# Reshaping a minibinder against a DUF2493 protein

A phenylalanine sits on a strand at the far end of the target, a bacterial DUF2493 domain-containing protein. That strand and a nearby helix form most of the site for a 74-residue minibinder.

Target: MRTIIAGSRNFNDYELLCAVIESCPWEITTIVSGKARGADSLGEKYAKDNDIPVDEFPANWNLHGKGAGPIRNQQMAENAEALIVLWDGISTGTKDMISRARKSNLKIMIYIYTTGKLVFN

Starting binder: EVEFDAREFFLKALKKFLERTGLLPYSEELGKAMFDSMSEEEQVRFAVKAYNNGNTDSSEVREELREILRKFLQ

The binder's first strand pairs with the target's, with backbone hydrogen bonds from binder V2, F4 and neighbouring A6 to target F120, L118 and G116. The binder's third helix lies across the target helix around A19 and also reaches F120.

All structures here are predicted, and each effect comes from comparing modelled interfaces, with nothing measured. Every mutant is built from and compared with the incumbent, the best design so far.

## E64V

What happens when a glutamate in the binder's fourth helix becomes valine? The swap is predicted to be harmless, and the incumbent stays. Neither side chain makes lasting contact with the target.

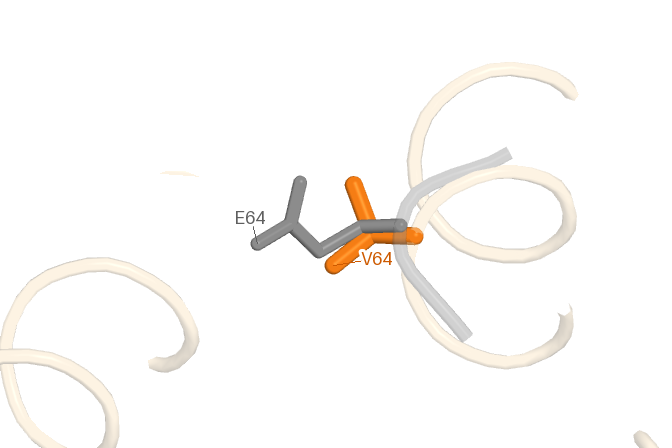
E64V has no target residue near enough to draw; close-ups show old side chains in gray, new ones in orange and target residues in blue. Here and below, any dashes link polar atoms that lie close in one sampled model; a bond that most other predictions lack is treated as absent in the text.

## Y51T

Can threonine replace the tyrosine in the binder's third helix? Computed binding goes down sharply. Y51 rests against target F120, whereas T51 loses touch with the target, probably because it is too short.

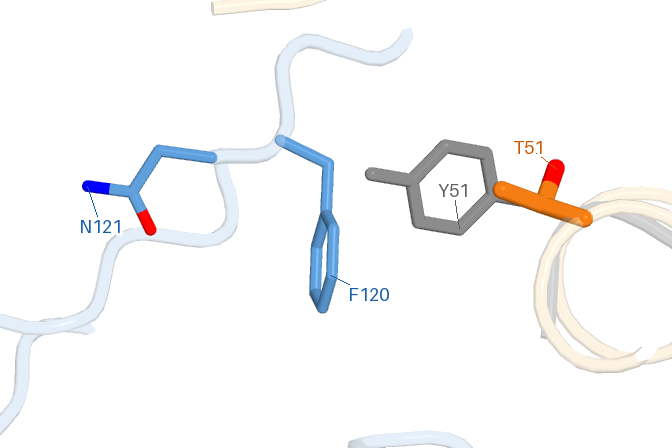
Y51T beside target F120 and N121.

## E3W

How does tryptophan fare in the binder's first strand? It is predicted to be very damaging. E3 lies against target V119, but the mutant cannot be reliably placed on the target. Excess bulk is one possible cause.

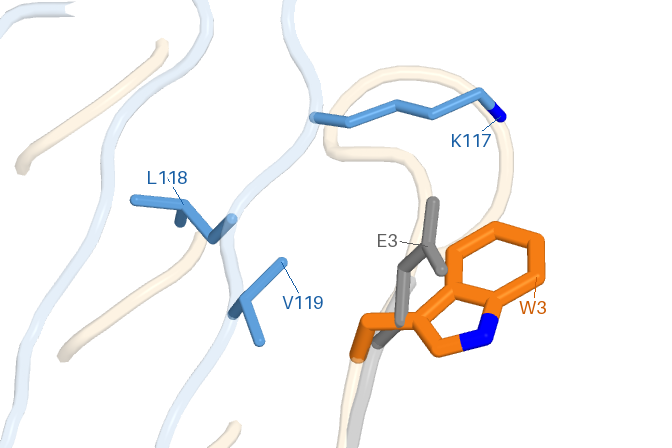
E3W with target K117, L118 and V119.

## E41A

What follows from trimming a third-helix glutamate to alanine? Computed binding goes up, and this mutant becomes the incumbent. E41 touches target E15, L16 and A19, but holds its negative charge near target D13. Alanine keeps only the E15 contact, while binder V44 gains target L16. Relief of charge repulsion likely outweighs the lost surface.

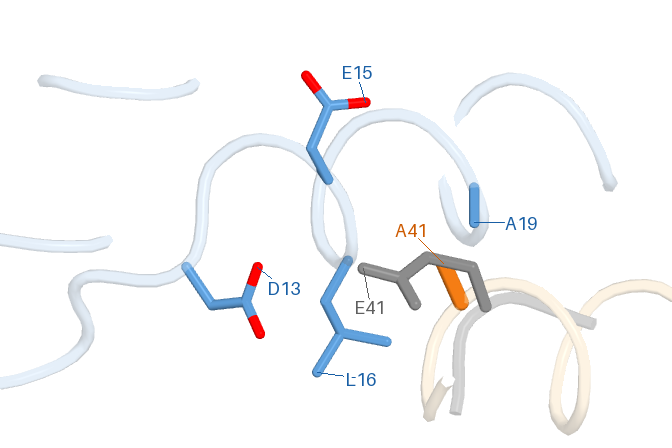
E41A with target D13, E15, L16 and A19.

## A47L

And if an alanine in that helix grows to leucine? The mutant underperforms in silico. A47 only grazes target L118, and leucine meets it fully. However, binder F4 and V48 lose L118, and V48 also loses target F120, suggesting that leucine displaces its neighbours.

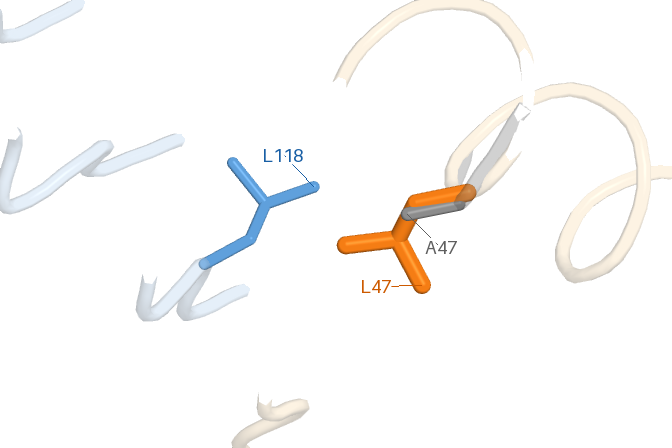
A47L beside target L118.

## E1Q/E3D/V44M

What comes of changing two N-terminal glutamates and putting methionine in the third helix? The predicted effect is strongly negative, with no dependable bound arrangement. In the incumbent, E1 and E3 form salt bridges with target R102 and K117, and V44 nestles among target L16, V20 and Y111. Any of the swaps could be responsible.

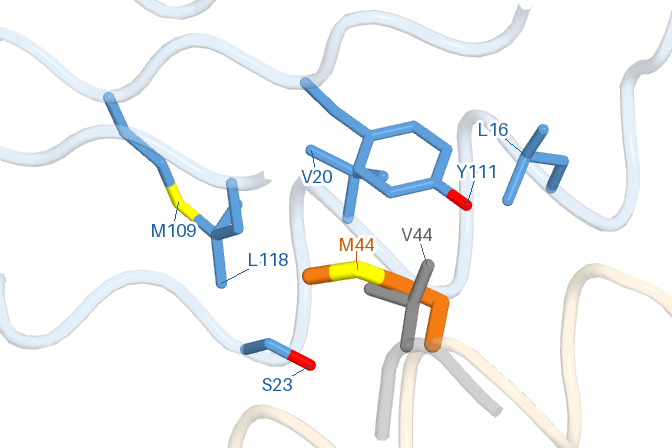
V44M among target L16, V20, Y111 and their neighbours.

## F4L

Can leucine stand in for the phenylalanine of the binder's strand? It outperforms in silico and is carried forward. Leucine keeps the backbone bond to target L118 and the contact with F120, though its side chain leaves L118. Binder V2 gains target F120, while E1 loses F120 and N121, and E3 loses its bridge to K117. The strand may settle more comfortably, but these mixed changes do not clearly explain the gain.

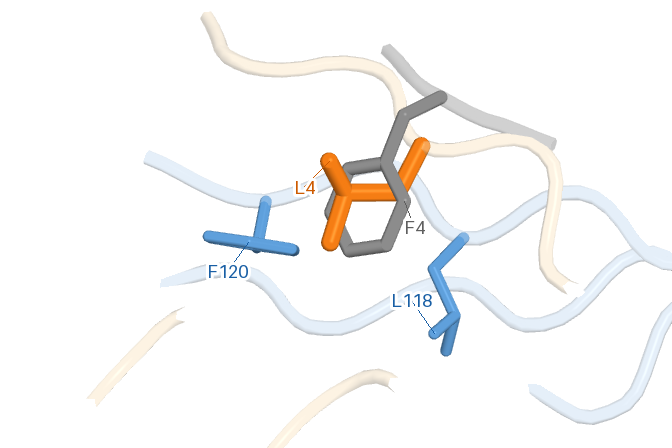
F4L with target L118 and F120.

## R45T/V48T/Y51W

How do two threonines and a tryptophan serve the third helix? Together they are predicted to be harmful. T48 adds a hydrogen bond to target S23 and W51 still meets F120, but T45 gives up arginine's salt bridge to target E22 and only skims A19. That loss is a plausible cause, though it is not isolated here.

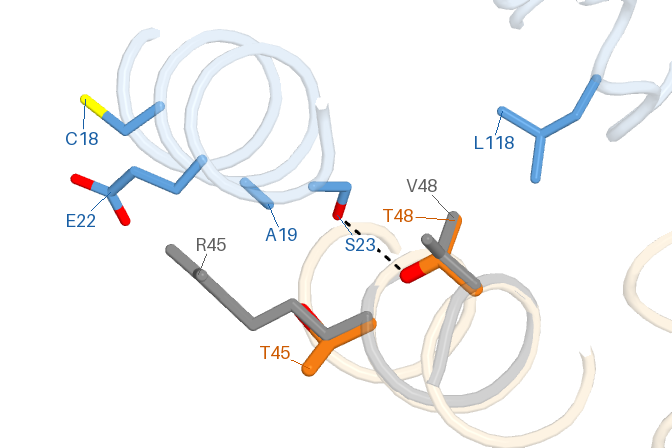
R45T and V48T near target A19, E22 and S23.

## E42D

Does shortening a third-helix glutamate matter? Computed binding is essentially unchanged, so the incumbent remains. Unlike its neighbour at 41, position 42 has no persistent target partner with either residue.

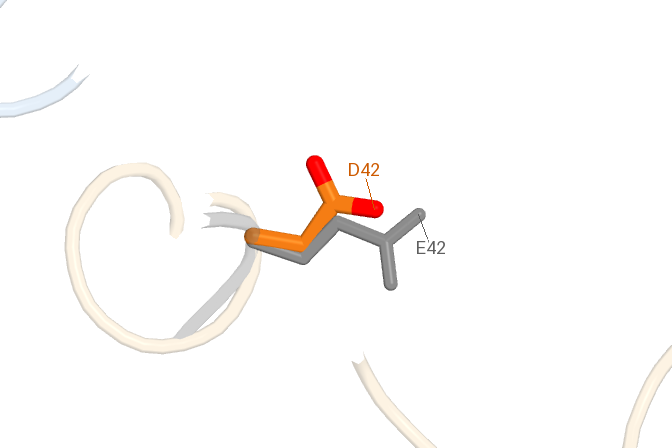
E42D, with no target residue close enough to show.

## E1T/V2W/V44I

What if the binder starts with threonine and two valines grow larger? Computed binding falls steeply, and the binder's placement becomes uncertain. The swaps involve residues that meet target R102, F120 and the hydrophobic patch around V20, so the cause cannot be assigned to one.

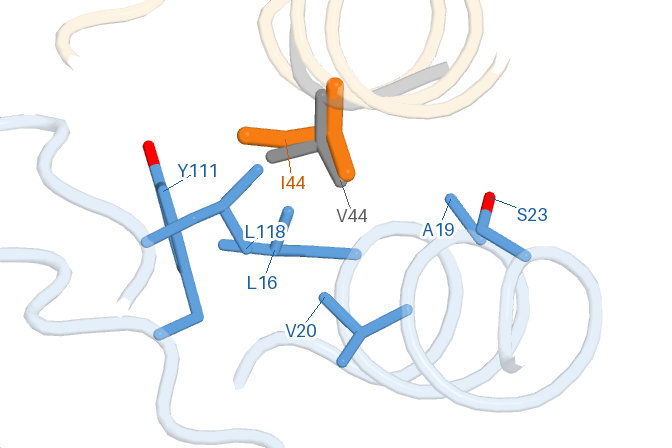
V44I among target L16, V20, Y111 and nearby residues.

## E3V

How does valine do at binder position 3? It is predicted to be tolerated, without displacing the incumbent. Like glutamate, it leans on target V119, so a charge seems dispensable here.

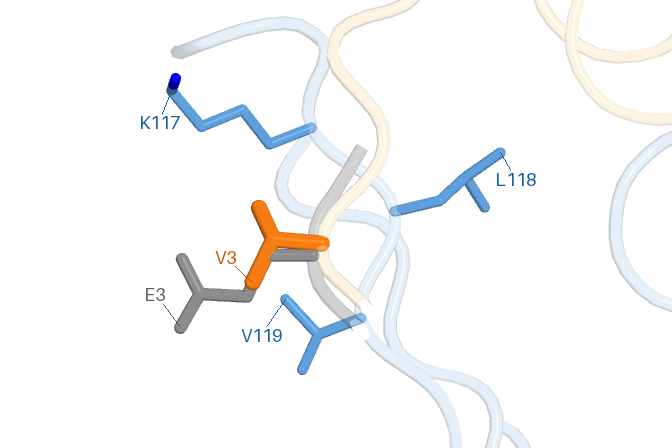
E3V with target K117, L118 and V119.

## A50V

What does valine do in place of this third-helix alanine? The predicted effect is neutral, and the swap is not kept. Neither residue steadily engages the target.

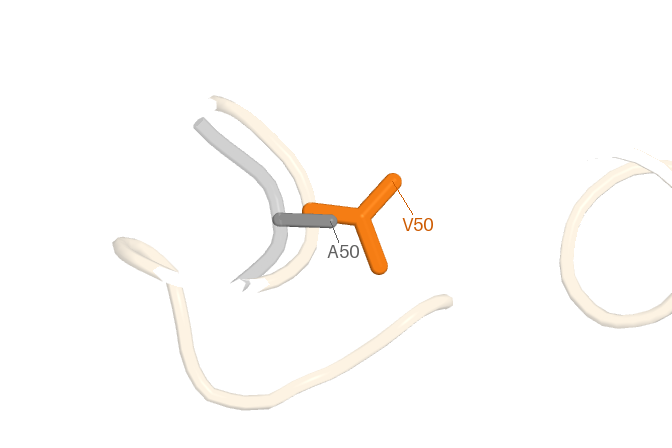
A50V, with no target residue in drawing range.

## E1A/E3R/L4H

Suppose the binder's N-terminal stretch takes alanine, arginine and histidine? The mutant underperforms badly in silico, yielding no trustworthy complex. Alanine cannot bridge to target R102, arginine brings positive charge near target K117, and histidine is more polar than the leucine against F120. Each might contribute.

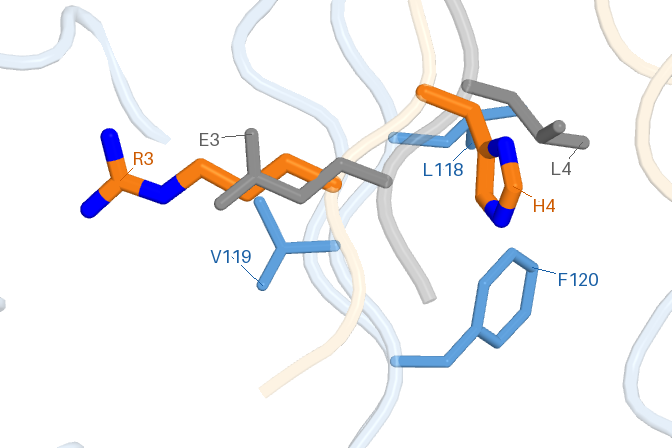
L4H and E3R with target L118, V119 and F120.

## L4F/E40K/Y51L

What results when phenylalanine returns to the strand, with lysine and leucine in the third helix? The predicted effect is negative. K40 removes an acid near target D13 and bonds to the backbone of Y113, but loses E40's contact and hydrogen bond with target Y111. L51 still touches target F120, and F4 touches both L118 and F120. Undoing F4L may account for some of the decline.

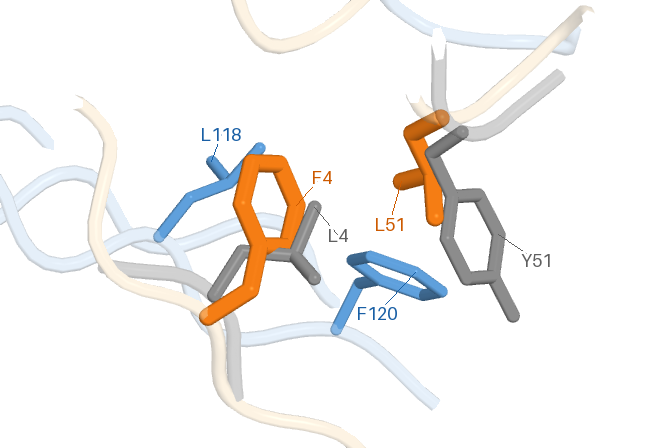
L4F and Y51L with target L118 and F120.

## E3M/A6V/V44A

What about methionine in the strand, valine in the first helix and alanine in the third? The combination is predicted to be damaging. M3 adds contact with target K117, and V6 with G116 and L118. Yet A44 retains only target Y111, losing L16 and V20, and binder V2 slips off F120. The added contacts apparently fail to repay these hydrophobic losses.

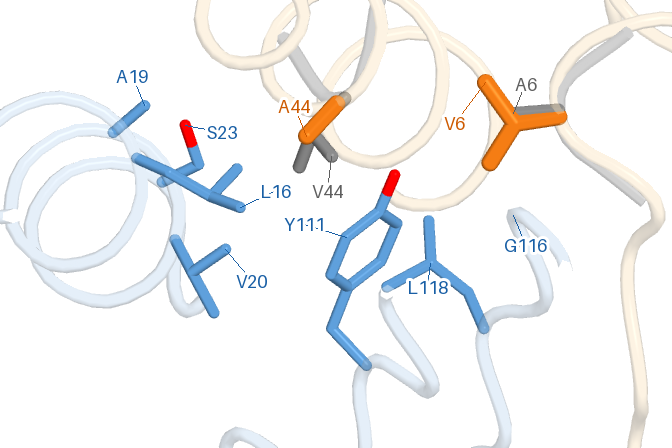
V44A and A6V with target residues including L16, V20, Y111, G116 and L118.

## R45W

Can tryptophan take over from the third-helix arginine? The swap is predicted to be very harmful. The salt bridge to target E22 and the contact with A19 disappear, and the ring merely brushes S23. Binder V48 gains target M109 and L118, evidently too little to compensate. As with the mutant carrying R45T, the missing charge pair is a likely reason.

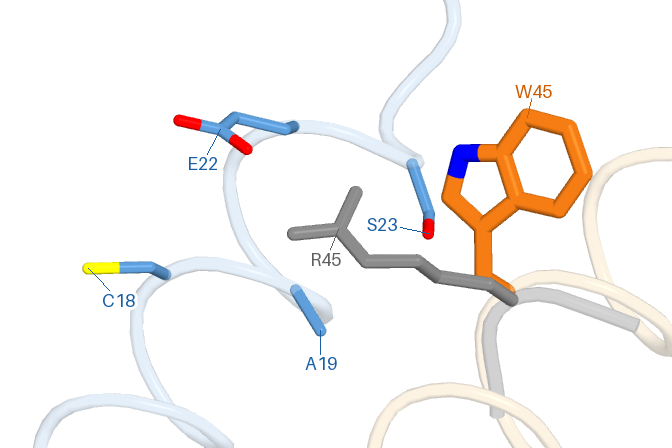
R45W with target C18, A19, E22 and S23.

## E3V/F9T/S59P

How does E3V fare alongside threonine in the first helix and proline in the fourth? The trio is predicted to be advantageous and becomes the incumbent. V3 keeps target V119 and binder A41 touches target E15, while positions 9 and 59 have no stable target contact before or after. Since E3V alone is neutral, the gain seems to need one or both other swaps, for reasons the contacts do not reveal.

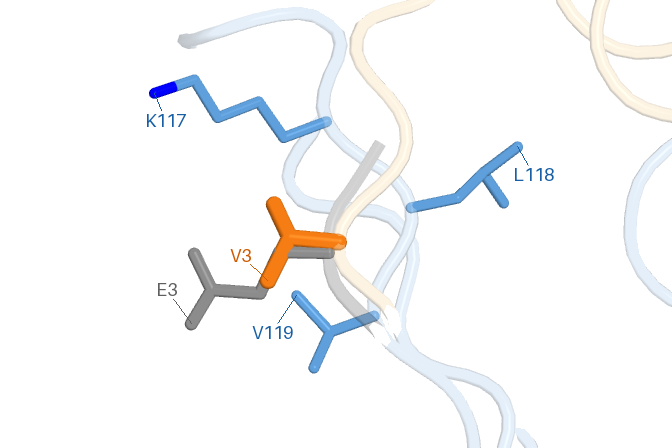
E3V beside target K117, L118 and V119.

## E3V/F4L/F9T/E41A/S59P

The best design overall carries these five swaps. It far outperforms the starting binder in silico, and its interface is modelled with confidence.

Final binder: EVVLDARETFLKALKKFLERTGLLPYSEELGKAMFDSMSEAEQVRFAVKAYNNGNTDSPEVREELREILRKFLQ

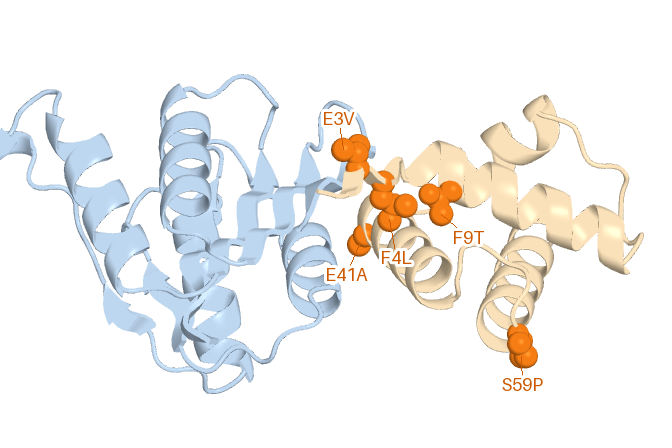
The final complex, with the target in pale blue, the binder in pale orange and side chains changed from the start as orange spheres.

## What this target wants

The predictions favor a binder strand whose backbone pairs with target F120 and L118, extended by a bond to G116. Leucine suits binder position 4 better than phenylalanine, and position 3 accepts glutamate or valine but not tryptophan. Binder E1 pairs with target R102, although its value is never tested alone.

On the binder's third helix, they favor R45 opposite target E22, a side chain long enough to reach target F120 at 51, and a small, uncharged residue at 41, near target D13. Binder V44 fills the patch formed by target L16, V20 and Y111, and binder E40 hydrogen-bonds to Y111. Both look worth keeping, though the evidence comes only from combined swaps.

The predictions argue against an acid at 41, extra bulk at 47 and loss of the positive charge at 45. An added contact appears to be of little use when it costs neighbouring residues theirs.